# Fitting a minibinder to a DUF4288 protein

A tyrosine sits midway along a strand of the target, a DUF4288 domain-containing protein from Bacillales. The starting minibinder, 85 residues long, pairs its second strand with that strand and lays its first helix over the tyrosine and nearby hydrophobic side chains. Every structure and outcome here is computed, not measured.

Target sequence: MFALKLLFASTVNGTCMIFEERIIMVQASNPKQAEQMVKLYFVADSYENANGEQNIVTLEAVLDCFEVVDQLPAMHLVEVYSRYLIYDEPTTVEQVIKYYKLNA

Starting binder: GEVEIRILIYYEKDGKIYPRGQIRYLPGGVALLILILEMVLKEEDDPVTIEVVVKGEPDEEDEEELEEIEEAVEEVKEKLEERRR

In silico complex, binder last:
């Protein structure tokens, strides 16, 4: 079983950029398969927020992948950690990763 | 039991709370909790508060697990403080 650290972006027309760092448990045979599974599962998702604006949520990066060998119940696509990273202006995935040291 | 355990991570400054992250605790997953805390806080330079929040009515087995969780949280906090020195 693998824990994947992922970066999601929520884009809203012309205003604020919101990112989410998540750790998700994945049932896979190896790290490469785990990454492929999350990339196929987390397709772009669109919804209308409370202000009538369209949000589009996308998986922007696979930041890390760790094997979990502990005796836990089998978990697939279960979120175990989240953090919101909120900007008041547009920014890039590279800038978010660097500023918050997500890869270091 | 039928309890939900979350670990909240936040900054406290001037009596205000600034969210930093949260963990959904999996039953029997104290080792995973330590791994997650170490991964997400390894580059954290500022002091954080790590709070264990319980929803529902814990039974005796839940209380024993909560003691393990609190011990794990304290151990991680000590490691973070040593790193800042």
């Amino acid at each position: 079983m693998f824990a994947l650290k992922l970066l999601f972006a929520s884009t809203v027309n012309g205003t604020c950029m919101i990112f989410e760092e998540r750790i998700i448990m994945v049932q896979a045979s190896n790290p490469k398969q785990a990454e492929q599974m999350v990339k196929l599962y987390f397709v772009a998702d669109s919804y209308e927020n409370a202000n009538g604006e369209q949000n589009i949520v996308t998986l922007e990066a696979v930041l890390d992948c760790f094997e979990v060998v502990d005796q836990l119940p089998a978990m697939h696509l279960v979120e175990v950690y989240s953090r919101y990273l909120i900007y008041d202006e547009p920014t890039t995935v590279e800038q978010v990763i660097k500023y918050y040291k997500l890869n270091a | 039991g039928e309890v939900e355990i979350r670990i909240l991570i936040y900054y406290e400054k001037d009596g205000k709370i600034y969210p930093r992250g949260q963990i959904r605790y999996l039953p029997g997953g104290v080792a995973l909790l330590i791994l997650i805390l170490e991964m997400v806080l390894k580059e954290e330079d500022d002091p954080v508060t790590i709070e264990v929040v319980v929803k529902g009515e814990p039974d005796e087995e839940d209380e024993e697990e909560l003691e393990e969780i609190e011990e794990a949280v304290e151990e991680v906090k000590e490691k973070l403080e040593e790193r800042r020195r």

Each candidate is made from the working design, the best so far, and compared with it. Replacements are always in the binder, and target residues are marked as such.

## Around target D70, Y81 and R83

Can I order V30I, A31N and V40T, all in the first helix, without worrying about losing binding?

Prediction: Yes, binding should improve. A31 only grazes target D70, whereas N31 rests against it and forms side-chain and backbone hydrogen bonds. Binder L32 gains a backbone bond there too. I30 now brushes that aspartate, and T40 keeps the valine's contact with target Y81. A polar partner for the aspartate plausibly helps, though no replacement is tested alone. This becomes the working design.

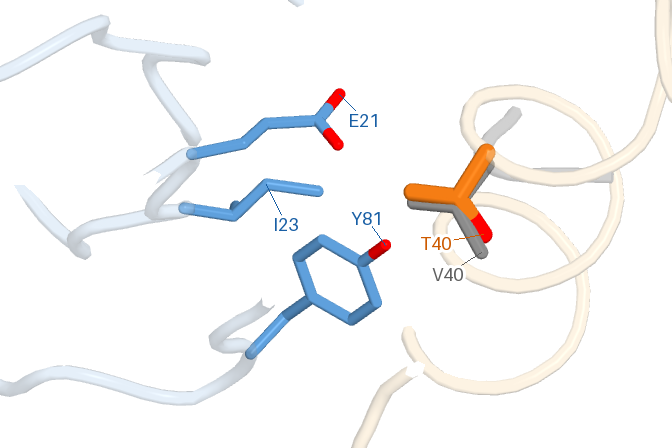
V40T near target E21, I23 and Y81, with the old side chain gray, the new one orange and target residues blue. In every panel, a dashed line is a polar contact in that particular model; the discussion ignores those that don't recur across predictions.

Is R20F, in the second strand, likely to gain or lose affinity?

Prediction: It is likely to lose affinity. R20 hydrogen-bonds to target Y81 and makes a backbone bond with target R83. F20 still lies against R83 but makes neither bond, and binder E43 leaves target A104. Those bonds seem to outweigh the cost of placing two positive charges close together. R20 stays.

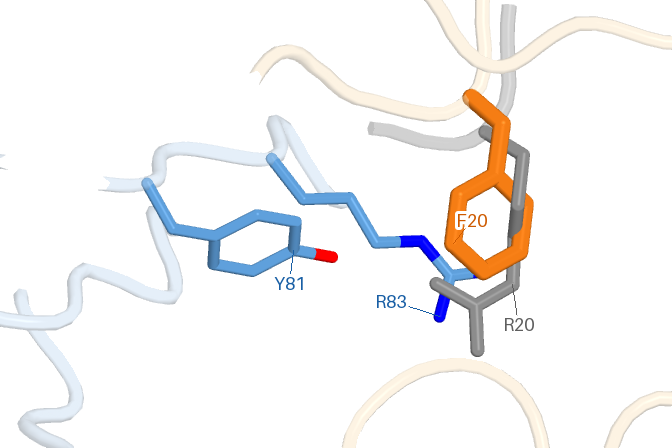
R20F beside target Y81 and R83.

## The hydrophobic patch and target F66

Does a candidate with Y11P in the first strand and the loop replacements L26H and E43K bind more or less avidly?

Prediction: Less avidly. L26 covers target L72, M75 and V80, while the more polar histidine reaches only M75. P11 loses a faint contact with target R83 and may disturb its strand. K43 keeps the glutamate's neighbours but puts a like charge beside target K101. Binder R20 also loses its bond to target Y81, and a new salt bridge from binder R24 to target E79 does not rescue the candidate.

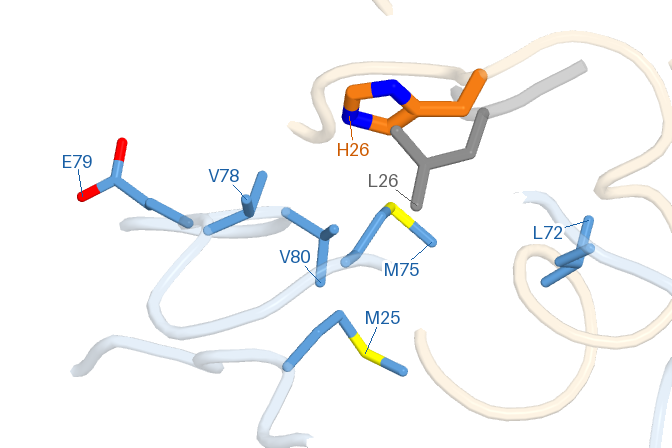
L26H among target M25, L72, M75 and V80.

Do Y11L, Q22E in the second strand and L32I in the first helix undermine the working design?

Prediction: Yes, they undermine it. L11 no longer brushes target R83, while E22 preserves the backbone pairing with target S82. I32 keeps target M25 and V68 and adds L72, but loses the backbone bond to D70, perhaps because its branched side chain sits differently in the helix. Binder R20 also slips off target R83, so the cause is uncertain.

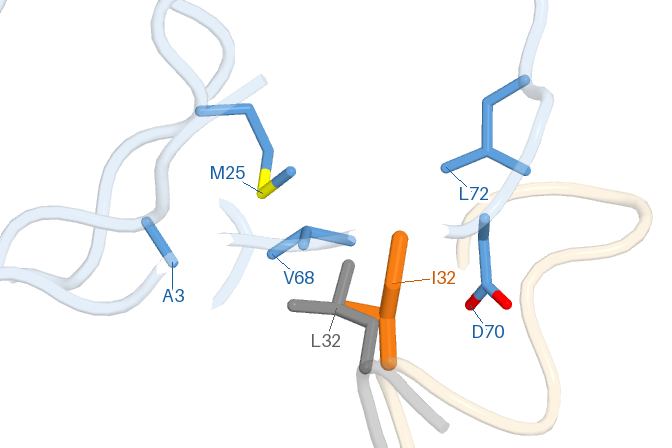
L32I near target M25, V68, D70 and L72.

Is combining the loop replacement G28Y with the helix replacements L35R and T40I neutral for binding?

Prediction: Yes, about neutral. Like the glycine, Y28 only skims the target loop around L72. R35 keeps the leucine's contact with target F66 and adds a bond to the backbone of target E67, while I40 still meets target Y81. Binder N31 loosens its hold on target D70, so gains and losses may cancel. The working design stands.

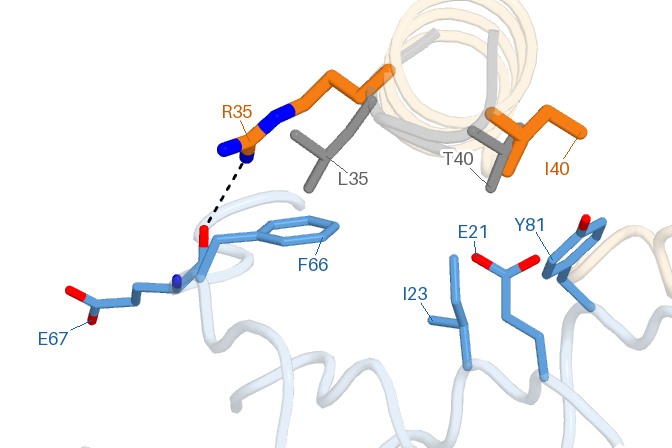
L35R and T40I with target I23, F66, E67 and Y81.

Compared with the working design, do G29E in the loop and L35F and M39L in the helix improve binding?

Prediction: No, binding declines. E29 leans on target L72 more than the glycine does, and F35 stays on target F66. M39 spans target I23 and F66, but the shorter leucine reaches only F66. Binder N31 also loses its hydrogen bonds to target D70, possibly because the loop needs glycine's flexibility or the new acid repels the aspartate.

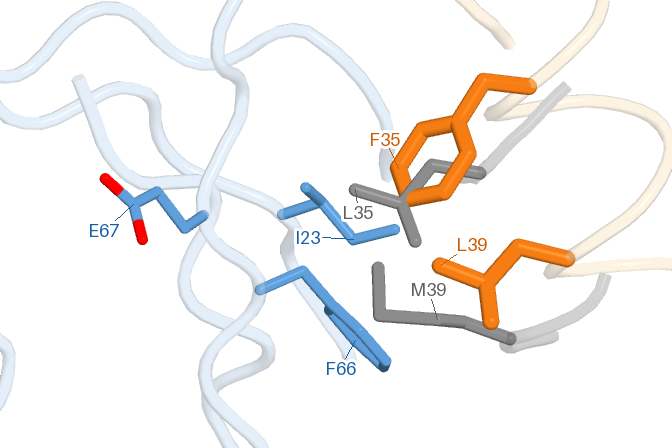
M39L and L35F near target I23, F66 and E67.

Can I order L26Y alone without worrying about losing binding?

Prediction: Yes, binding should hold steady. In this loop position tyrosine keeps target M75 and V80 and trades L72 for V78, while binder L32 picks up L72. Binder N31 loses its backbone bond to target D70. The patch appears to accept a ring without rewarding it, and L26 stays.

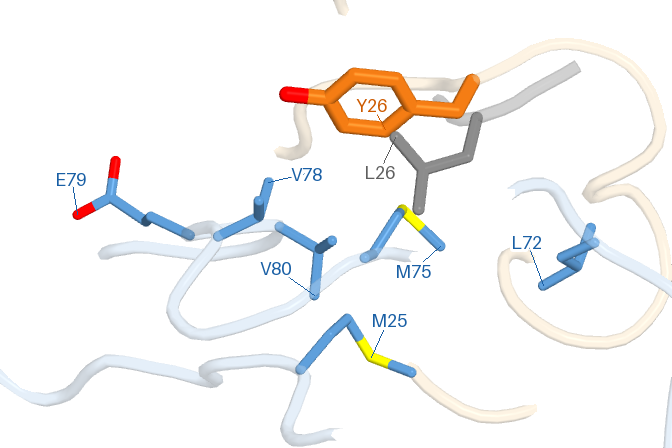
L26Y beside target L72, M75, V78 and V80.

Is L35M, in the helix, likely to gain or lose affinity?

Prediction: It is likely to gain affinity. Leucine and methionine both rest on target F66, so the contacts do not explain the gain. A flexible, unbranched chain may simply fit the ring better. M35 joins the working design.

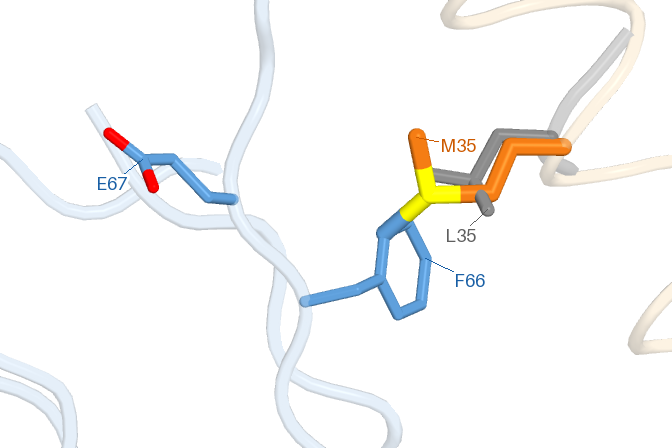
L35M next to target F66 and E67.

Does a candidate with R24Y in the second strand and L32H and M35I in the helix bind more or less avidly?

Prediction: Far less avidly. The model cannot place it reliably, so its contacts are unknown. In the working design R24 pairs with target V80, L32 nestles against target M25 and V68, and M35 covers target F66. A polar histidine on that hydrophobic surface is one possible culprit.

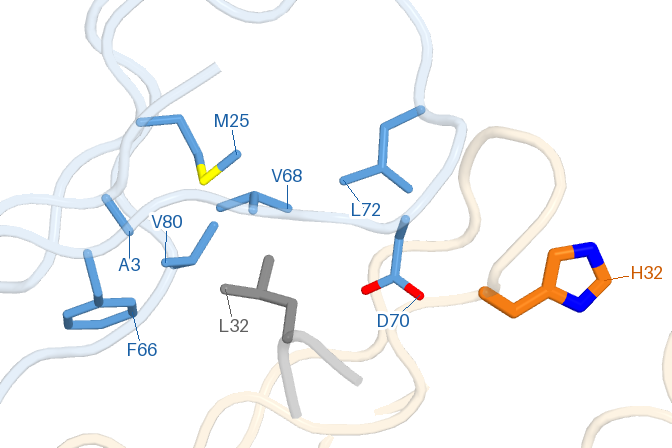
L32H near target M25, F66 and V68, with the variant laid onto the earlier design's pose.

## The paired strands and their flanks

Do G21E, I23M and R24I, all in the second strand, undermine the working design?

Prediction: Yes, severely, and no trustworthy arrangement emerges. Binder G21 and I23 lie lightly along the target strand around Y81, and R24 bonds to V80 backbone to backbone. A glutamate may not fit where glycine sits, but the three effects cannot be separated.

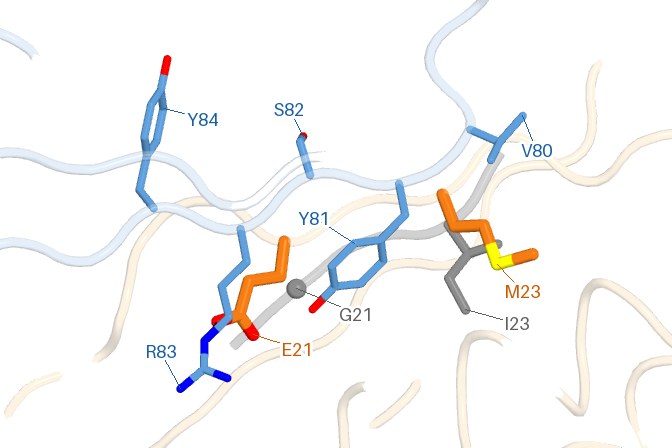
G21E and I23M along target V80, Y81, S82 and R83.

Is combining I9W in the first strand with I30V and M35H in the helix neutral for binding?

Prediction: No, it is detrimental. I9 only grazes target Y81, while tryptophan presses on both Y81 and R83. Binder R20 loses its bonds to those same residues, suggesting that the large ring displaces it. V30 and H35 keep their predecessors' contacts with target D70 and F66, respectively.

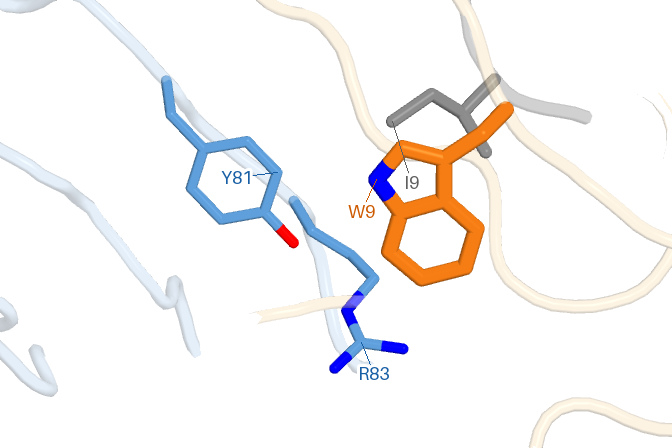
I9W against target Y81 and R83.

Compared with the working design, do I23T in the second strand and the loop replacements L26Y and D45Y improve binding?

Prediction: No, binding declines sharply. T23 turns a light contact into a hydrogen bond with the backbone of target V80, and binder R24 loses its own pairing there. Y26 gives up target L72, and Y45 loses the aspartate's slight contact with target K101. Since L26Y alone is about neutral earlier, suspicion falls on the other two, especially a hydroxyl competing with the strand pairing.

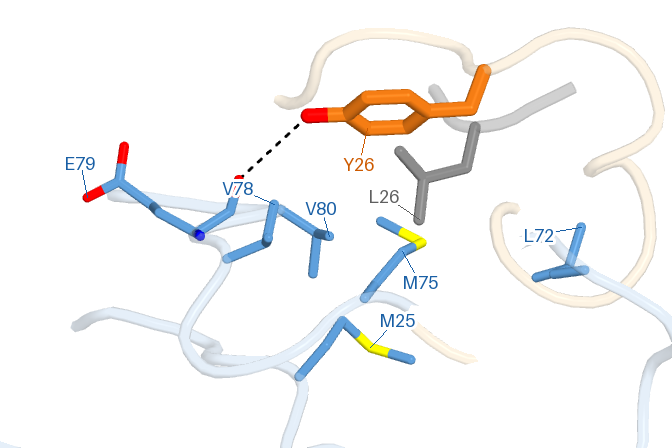
L26Y near target L72, M75 and V80.

Can I order the loop replacements L26F and E43Q with I30M in the helix without worrying about losing binding?

Prediction: No, binding likely drops. F26 trades target L72 for V78, as tyrosine does alone, and M30 still just brushes target D70. Q43 leaves target K101 and A104 to bond with R83, while binder R20 loses its hold on target Y81 and R83. Removing the acid may upset this positively charged corner.

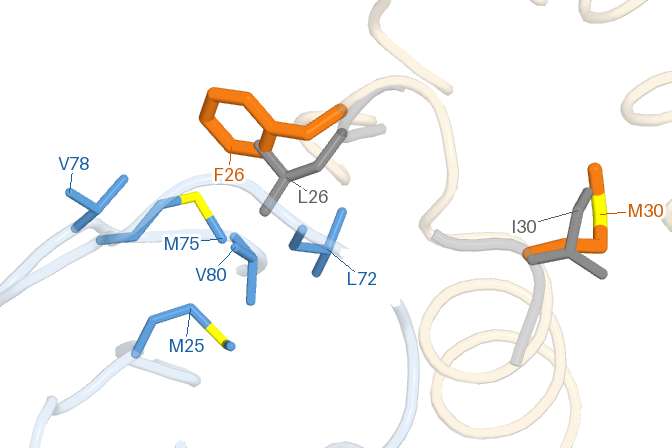
L26F and I30M with target L72, M75, V78 and V80.

## Helix and strand around target V80 and Y81

Is a candidate with G28F in the loop, T40I in the first helix and E70K in the second likely to gain or lose affinity?

Prediction: It is likely to lose a great deal. F28, like the glycine, makes only glancing contact, but binder L26 lets go of target L72 and M75. I40 still meets target Y81, and binder position 70 has no steady contact with either side chain. G28Y and T40I are tolerated together in an earlier candidate, so the contacts do not readily explain so large a loss.

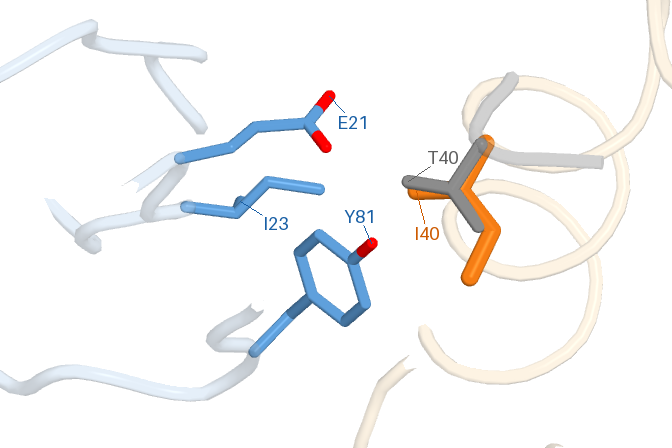
T40I near target E21, I23 and Y81.

Does I36F, in the first helix, bind more or less avidly than the working design?

Prediction: Far less avidly. Phenylalanine touches the same target residues as isoleucine, I23, V80 and Y81, but the binder shifts. Binder R20 loses its bonds to target Y81 and R83 and pairs with target Y84 instead. The ring is probably too bulky for this central spot, and I36 stays.

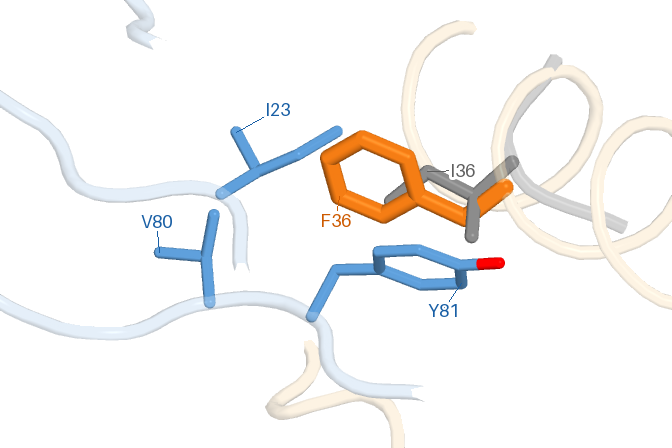
I36F among target I23, V80 and Y81, with the old binder laid onto the new pose.

Do Q22I and R24K in the second strand, with M35R in the helix, undermine the working design?

Prediction: No, they build on it. I22 and K24 keep the backbone pairing with target S82 and V80, and the lysine adds a salt bridge to target E79. R35 stays on target F66. Binder L32 moves from target V68 to F66, and binder M39 reaches target K5 and D64. The salt bridge and isoleucine's preference for strands may both help, though neither is isolated. All three replacements are kept.

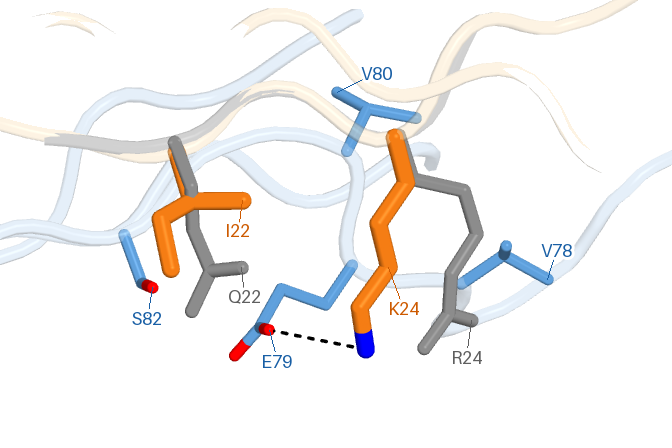
R24K and Q22I alongside target E79, V80 and S82.

## What this target wants

That candidate is the best overall, with a confidently modelled interface and predicted binding far better than the start. It carries Q22I, R24K, V30I, A31N, L35R and V40T.

Final binder: GEVEIRILIYYEKDGKIYPRGIIKYLPGGINLLIRILEMTLKEEDDPVTIEVVVKGEPDEEDEEELEEIEEAVEEVKEKLEERRR

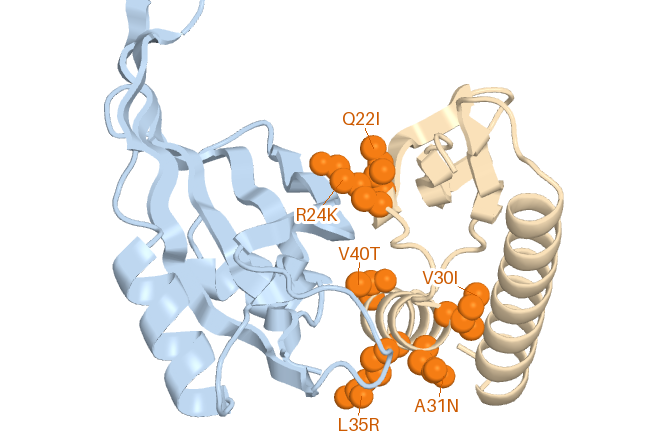
The whole final complex, with the target pale blue, the binder pale orange and side chains that differ from the start as orange spheres.

The predictions favor unbroken backbone pairing from binder positions 22 and 24 to target S82 and V80, with a positive side chain at 24 near target E79. They favor arginine at binder 20, since every modelled pose that loses its original bond to target Y81 fares worse.

Along the helix they favor isoleucine at 36 and a long, flexible chain, methionine or arginine, at 35 over target F66. The best design also has N31 bonding to target D70, L32 and M39 on the hydrophobic surface, and T40 against target Y81, although these are never varied alone. Loop position 26 accepts leucine or tyrosine.

The clearest things to avoid are phenylalanine at 20 or 36. More tentatively, the predictions disfavor bulk at 9, a large side chain at 21, a hydroxyl at 23, histidine at 26 or 32, and removing the acid at 43.